# Designing a nanobody against a Variovorax transporter

The target is a transporter from Variovorax, and the sequence used here may represent just one of its domains.

Target sequence: MNPDIQLRHDVFAQLNWDPAVNACDVDVCVENGVVTLRGEVADEAQRQAAERAARRTEGLTTLQNRLIVRDSAGLHTLTQRTA

Starting nanobody: QVQLQESGGGLVQAGGSLRLSCAASGNVSSIYADGWYRQAPGKERELVASIFNSGTTNYADSVKGRFTISRDNAKNTVYLQMNSLKPEDTAVYYCAAMIITGDPYNPGILIATIYWGQGTQVTVSS

Structure prediction before any mutation:
Amino acid sequence: MNPDIQLRHDVFAQLNWDPAVNACDVDVCVENGVVTLRGEVADEAQRQAAERAARRTEGLTTLQNRLIVRDSAGLHTLTQRTA
Amino acid sequence: QVQLQESGGGLVQAGGSLRLSCAASGNVSSIYADGWYRQAPGKERELVASIFNSGTTNYADSVKGRFTISRDNAKNTVYLQMNSLKPEDTAVYYCAAMIITGDPYNPGILIATIYWGQGTQVTVSS
């Protein structure tokens, strides 16, 4: 299995295993060992929970958290850092 | 499909120990992760301990050093050894198993399915 594909599976597993994370609108992309989280989450707490869960993945070195916070219908906040 | 059966819960005094067991049956060869969750009244379900098919384990900070997860692959059984129990460990403990399915060469098609046991009550009296 391609190492990036394996890493994607491992991150995907961590996101879906953690009950604090609603990952149904979260997309995991991996290229050359760089993991990118994209998509939407309900709030900043969810965005941070998704990052914490992803970082539990063995072998993860570089993570870009590009999740957008969805506070209400039609309102999205682009978040560019973990804090 | 996976069926999970927990056992080993009960009432214990603070500082005591319990060992929970979770026997799995059905399509057990596809399990990616096993673990224990807990839910106290009025609280959200919390991930307590995990063991992945690689053998890697993870623990919640609140239980590190006190709880140990292990797996007997011959019996398809996962154990949670709980030592130095505290009243705040009181909860319903759920065994869970996760299967990942989909096409590994099509990055848009991954599905995670979590199967749950019925739960076992752990009560730690002060």

Residues are numbered sequentially along each chain, without an antibody numbering scheme. All structures and outcomes here come from computation, and none from experiment.

The starting design sits against a helical stretch of the target. It surrounds the target's W17 with A33, S50, A96, M98, I114 and the framework residues Y37 and L47. Its CDR3 loop also covers the target's R8, H9, F12, A13 and N16, while CDR2 reaches Q14 and E58. Each mutant is built from, and compared with, the best design so far, called the parent. Mutations are always in the binder.

## Around the target's Q14 and W17

The binder's F52, in CDR2, rests against the target's Q14. Does F52M make binding better, worse or the same?

Prediction: About the same, so the parent stays. Methionine touches the target's A13 as well as Q14, and the binder's N58 gains a hydrogen bond to the backbone of target R56. However, the binder's S50 loses its hydrogen bond to W17, so gains and losses may cancel.

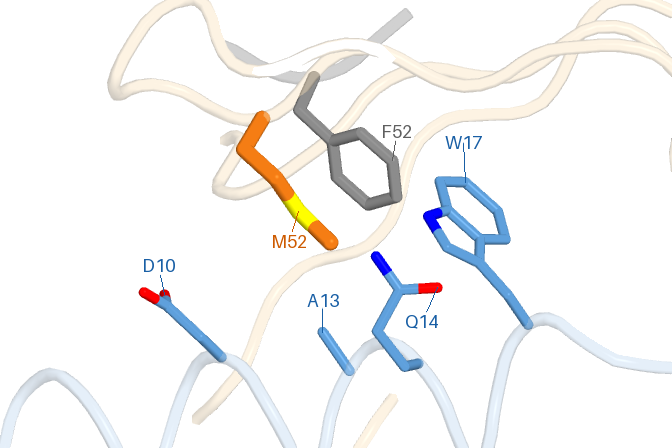
F52M beside target D10, A13, Q14 and W17, with the old side chain in gray, the new one in orange and the target's residues in blue. Each close-up shows one of several predicted models, with close polar atoms joined by dashes; the text counts only contacts that most of the models share.

A33, in CDR1, lies against the target's W17. In which direction does A33S push binding?

Prediction: Upward, and this mutant becomes the parent. Serine keeps the contact and hydrogen-bonds to W17, taking over that role from S50. The binder's F52 now reaches W17 too, and its I100 reaches target H9. A small hydroxyl group probably suits this spot because it can accept a hydrogen bond from the tryptophan's ring NH without crowding it.

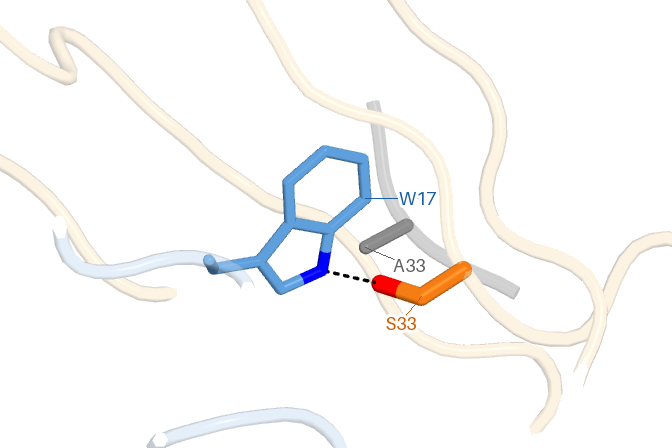
A33S beside target W17.

## Along the target helix

I111, in CDR3, only grazes the target's F12. Suppose someone swaps in I111V. Is that an upgrade for binding?

Prediction: No, more of a wash, and it is not kept. Valine brushes F12 just as lightly, so the missing methyl group probably contributed little.

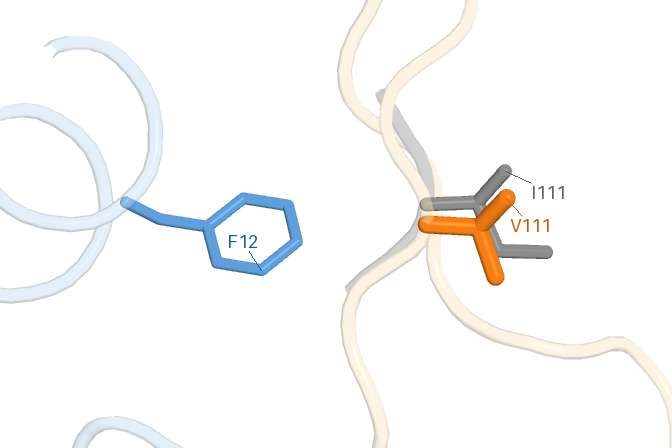
I111V near target F12.

In the parent, the binder's F52 touches the target's A13, Q14 and W17. Is the F52W mutant a better binder, a worse one or the same?

Prediction: Far worse. Tryptophan meets the same residues, although the binder's I100 loses touch with target H9. The contacts hardly explain so large a drop, but the bigger ring may be difficult to accommodate.

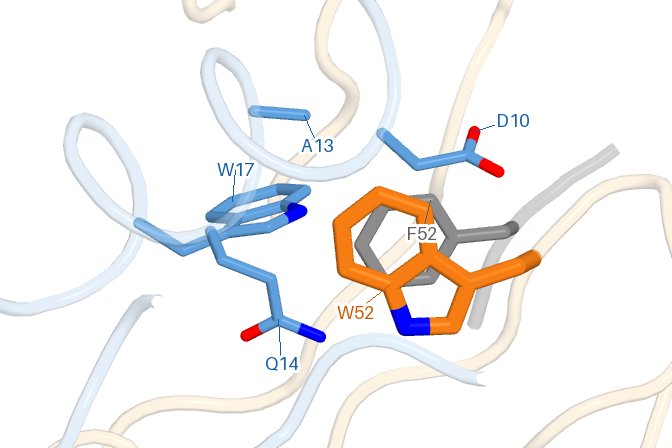
F52W beside target D10, A13, Q14 and W17.

L110, in CDR3, nestles against the target's R8, H9 and F12. Which way does L110D move binding?

Prediction: Sharply downward. Aspartate forms a salt bridge with R8 and still touches F12, but gives up H9. The hydrogen bond from the binder's G108 backbone to R8 also disappears. The new charge pair apparently cannot replace leucine's nonpolar coverage.

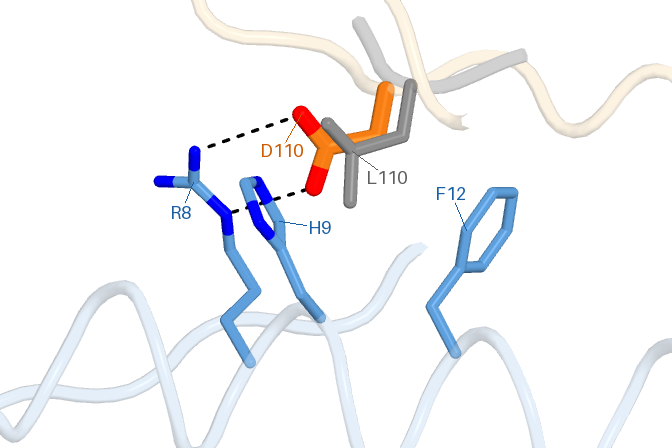
L110D beside target R8, H9 and F12.

M98, also in CDR3, fits against the target's A13, N16 and W17. Would M98F be an upgrade?

Prediction: No, a large downgrade. The mutant cannot be placed reliably on the target, so there are no new contacts to read. A rigid ring may not fit where a flexible methionine does.

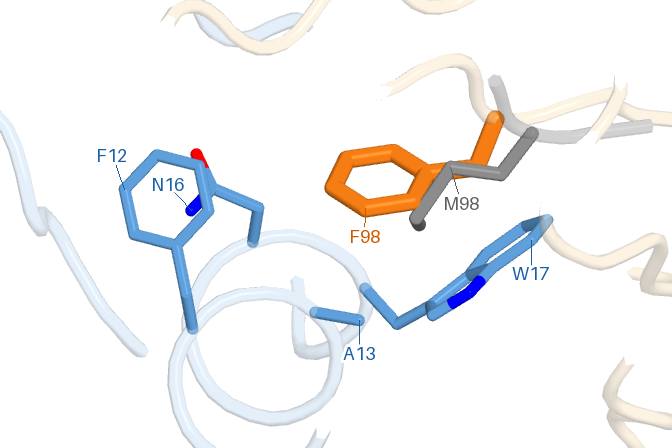
M98F beside target F12, A13, N16 and W17.

L110E offers a longer acid in place of the leucine covering target R8, H9 and F12. Is binding better, worse or unchanged?

Prediction: Far worse, and the binding geometry becomes uncertain. With both acids faring badly, the trouble is probably more than a matter of reach.

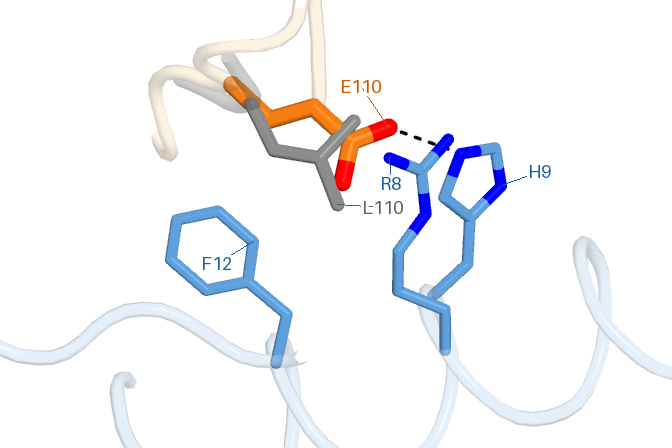
L110E beside target R8, H9 and F12.

## The CDR2 side

The binder's F52 contacts target A13, Q14 and W17, and its N58 hydrogen-bonds to Q14. In which direction do F52S and N58G together push binding?

Prediction: Steeply downward. Neither new residue keeps a lasting hold on the target, and the binder's T56 loses its hydrogen bond to target E58. Shortening both side chains probably strips away much of CDR2's grip, though their separate costs are unknown.

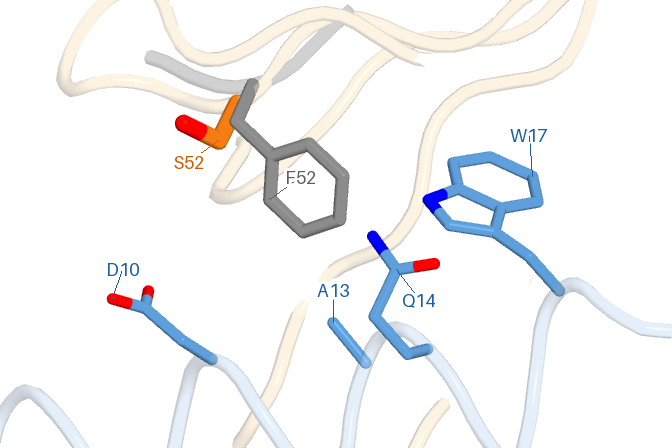
F52S, from the double mutant, near target D10, A13, Q14 and W17.

That T56 hydrogen bond to target E58 is intact in the parent. Suppose T56V goes in. Does binding benefit?

Prediction: No, it comes out about even, and threonine stays. Valine has a similar shape and rests against E58 without a hydrogen bond, which suggests that the bond adds little.

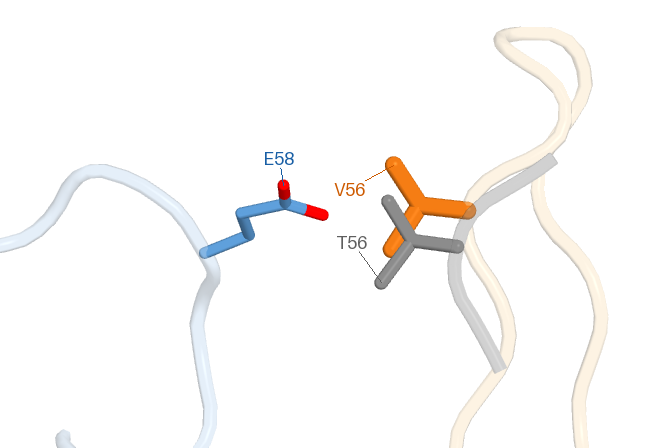
T56V beside target E58.

## Beside the target's N16 and W17

G35, in CDR1, makes only glancing contact with the target's W17. Is G35F better, worse or the same for binding?

Prediction: Far worse, with no trustworthy arrangement of the complex. Glycine's lack of a side chain may leave room that W17 or neighbouring binder residues need.

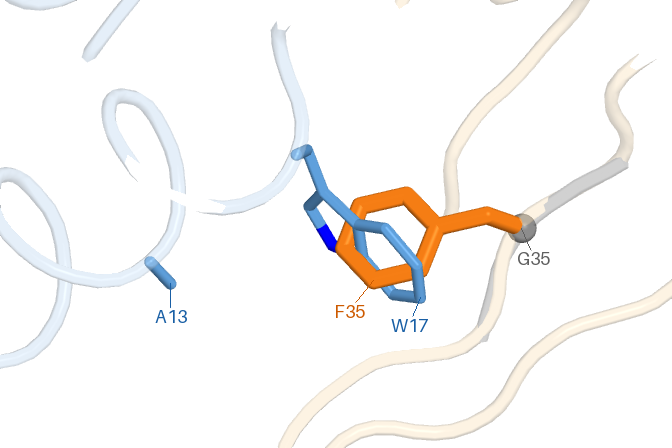
G35F near target A13 and W17, with the mutant laid onto the parent's pose.

A112, in CDR3, sits against the target's F12 and N16. Where does A112Y send binding?

Prediction: Downward. Tyrosine touches the same residues, so the contacts give no clear cause. Its bulk may simply be awkward this close to the helix.

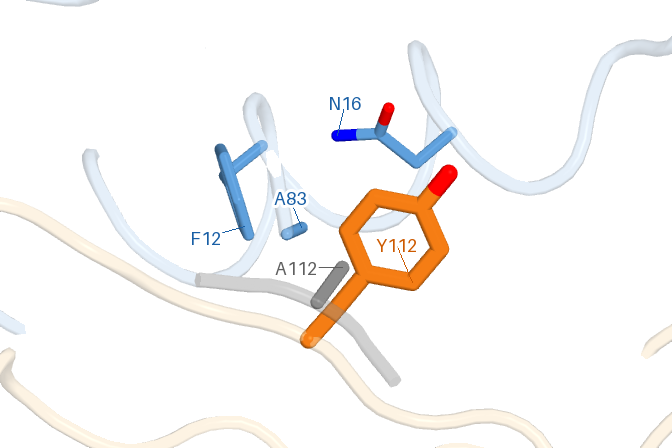
A112Y with target F12, N16 and A83.

The binder's S33 hydrogen-bonds to target W17, and its T56 to target E58. Would swapping in S33M and T56L together be an upgrade?

Prediction: No, a major downgrade. Both new residues touch their old partners without those hydrogen bonds. The binder's S50 resumes bonding to W17, but its F52 loses contact with A13 and W17. Crowding at position 33 is plausible, given that valine was tolerated at 56, but neither of these mutations is tested alone.

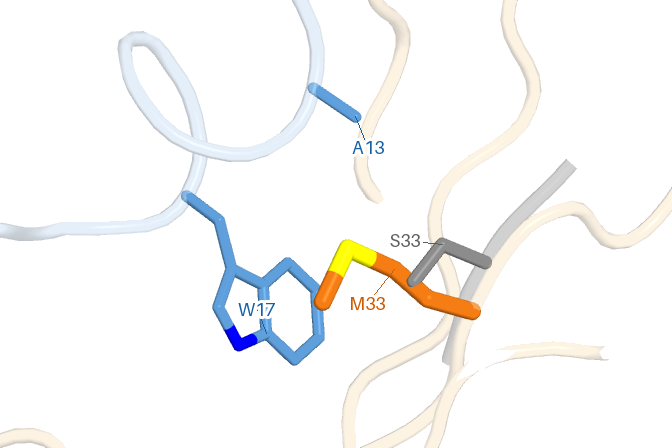
S33M, from the double mutant, beside target A13 and W17.

## CDR3 and CDR2 against the helix

L110N puts an uncharged polar group where leucine meets target R8, H9 and F12. Does binding get better, get worse or hold steady?

Prediction: It gets far worse, and no dependable pose emerges. Since asparagine fares badly alongside both acids, losing the hydrophobic side chain is a likelier explanation than negative charge alone.

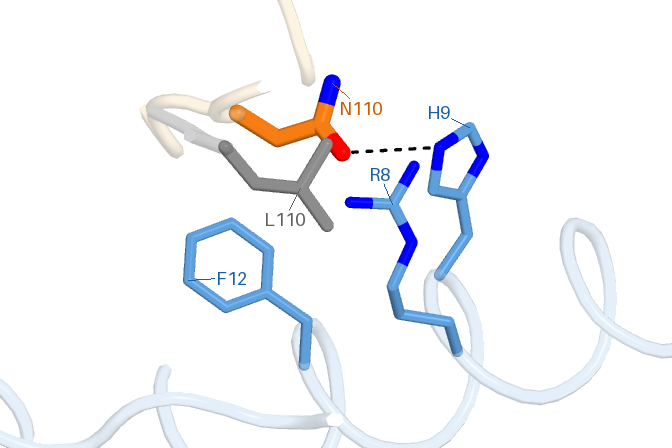
L110N beside target R8, H9 and F12.

A96, at the base of CDR3, touches the target's W17. In which direction does A96V push binding?

Prediction: Downward. Valine still meets W17, and the binder's S50 regains contact with it, but I114 loses contact. The branched side chain may disturb an already snug pocket.

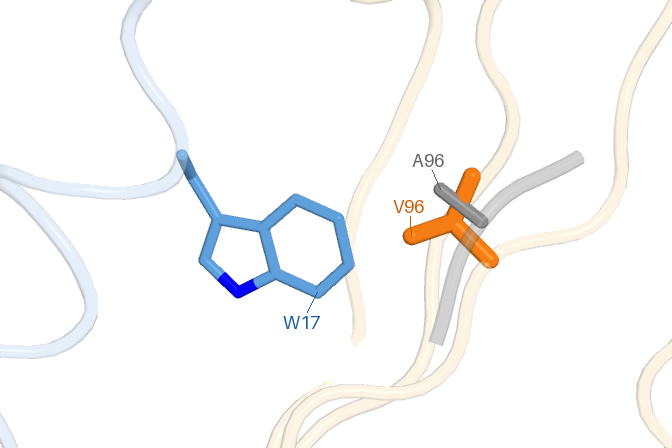
A96V beside target W17.

Now that the parent carries S33, its F52 touches target A13, Q14 and W17. Suppose F52M is made in this background. Is that an upgrade?

Prediction: Yes, an upgrade, and this mutant becomes the parent. Methionine keeps A13 and Q14 while letting go of W17, and the binder's N58 again gains a hydrogen bond to the backbone of target R56. Earlier, this mutation cost S50 its bond to W17. With S33 now supplying that bond, the gain may come without the penalty. A mutation's value can depend on its neighbours.

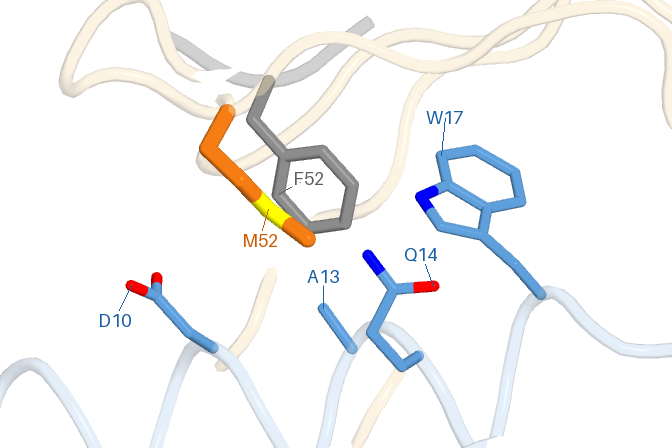
F52M in the S33 background, beside target D10, A13, Q14 and W17.

M98Y replaces the methionine lying against target A13, N16 and W17. Is this mutant better, worse or the same at binding?

Prediction: Far worse, and its position on the target is unresolved. Tyrosine echoes phenylalanine, strengthening the inference that an aromatic ring fits poorly here.

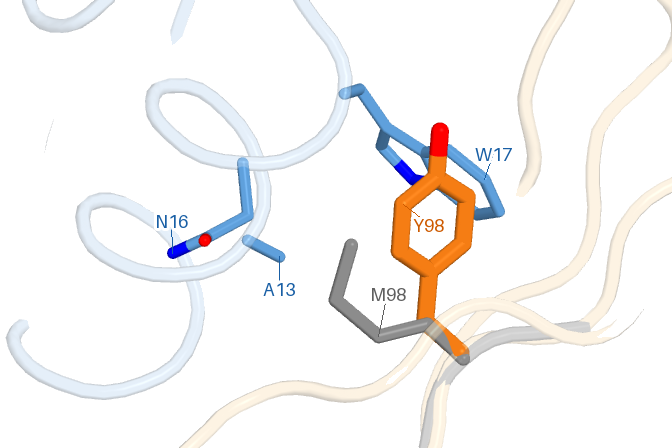
M98Y near target A13, N16 and W17, with the mutant laid onto the parent's pose.

The binder's I111 still only skims target F12. Which way does I111T shift binding?

Prediction: Nowhere much, so isoleucine stays. Threonine makes the same faint contact. With valine also tolerated, this position seems to contribute little to the interface.

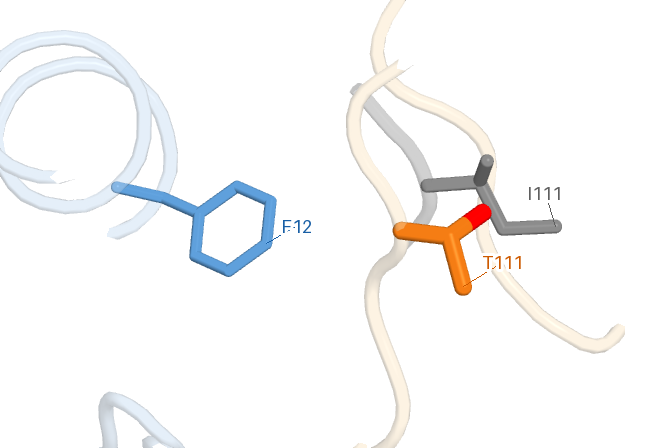
I111T near target F12.

## Near the target's R56 and D27

The binder's N58 hydrogen-bonds to target Q14 and the backbone of R56, while I109 in CDR3 has no consistent partner on the target. Would N58D and I109R together be an upgrade?

Prediction: Yes, and both are carried forward. D58 keeps the bond to Q14 and forms a salt bridge with R56, to which the binder's Y59 backbone now hydrogen-bonds. R109 reaches target D27 and forms a salt bridge there. Matching charges while sparing the hydrophobic contacts probably explains the gain, but it cannot be assigned to either mutation alone.

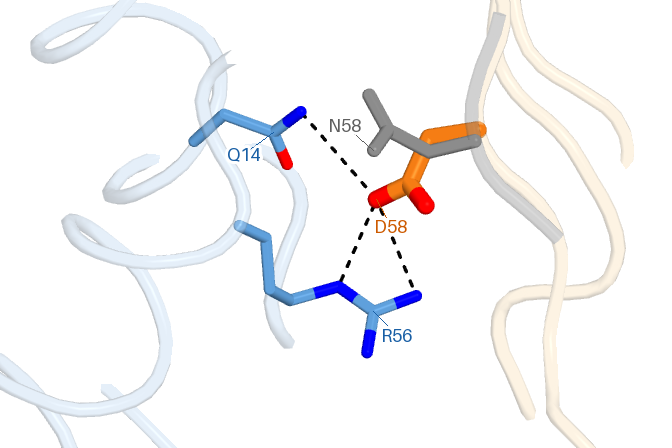
N58D, from the double mutant, beside target Q14 and R56.

## What this target wants

The best design overall carries A33S, F52M, N58D and I109R. It is predicted to bind far better than the starting nanobody, with a confidently modelled interface.

Final sequence: QVQLQESGGGLVQAGGSLRLSCAASGNVSSIYSDGWYRQAPGKERELVASIMNSGTTDYADSVKGRFTISRDNAKNTVYLQMNSLKPEDTAVYYCAAMIITGDPYNPGRLIATIYWGQGTQVTVSS

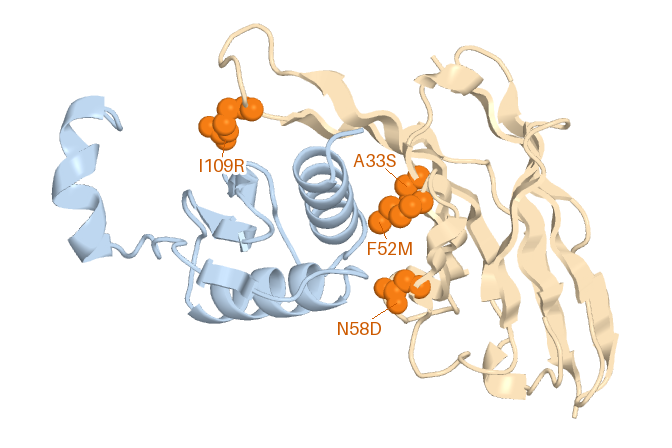
The whole final complex, with the target in pale blue, the binder in pale orange and the side chains that differ from the start as orange spheres.

The predictions favor a close-fitting pocket around the target's W17. On the binder, that means a small hydrogen-bonding serine at 33, glycine at 35, alanine at 96 and flexible methionine at 98, with Y37, L47, S50 and I114 completing the enclosure.

Along the helix, they favor hydrophobic leucine at binder position 110 against target R8, H9 and F12, and a small alanine at 112. Methionine is preferred at 52, against target A13 and Q14, once S33 is present. Farther out, they favor the combination of an acid at binder position 58 facing target R56 and an arginine at 109 facing target D27. Binder positions 56 and 111 tolerate the conservative changes tried.

The models argue against adding bulk at 35, 96 or 112, placing aromatic rings at 98 or tryptophan at 52, and shrinking 52 and 58 together. They also disfavor polar or acidic residues at 110, even when a salt bridge forms.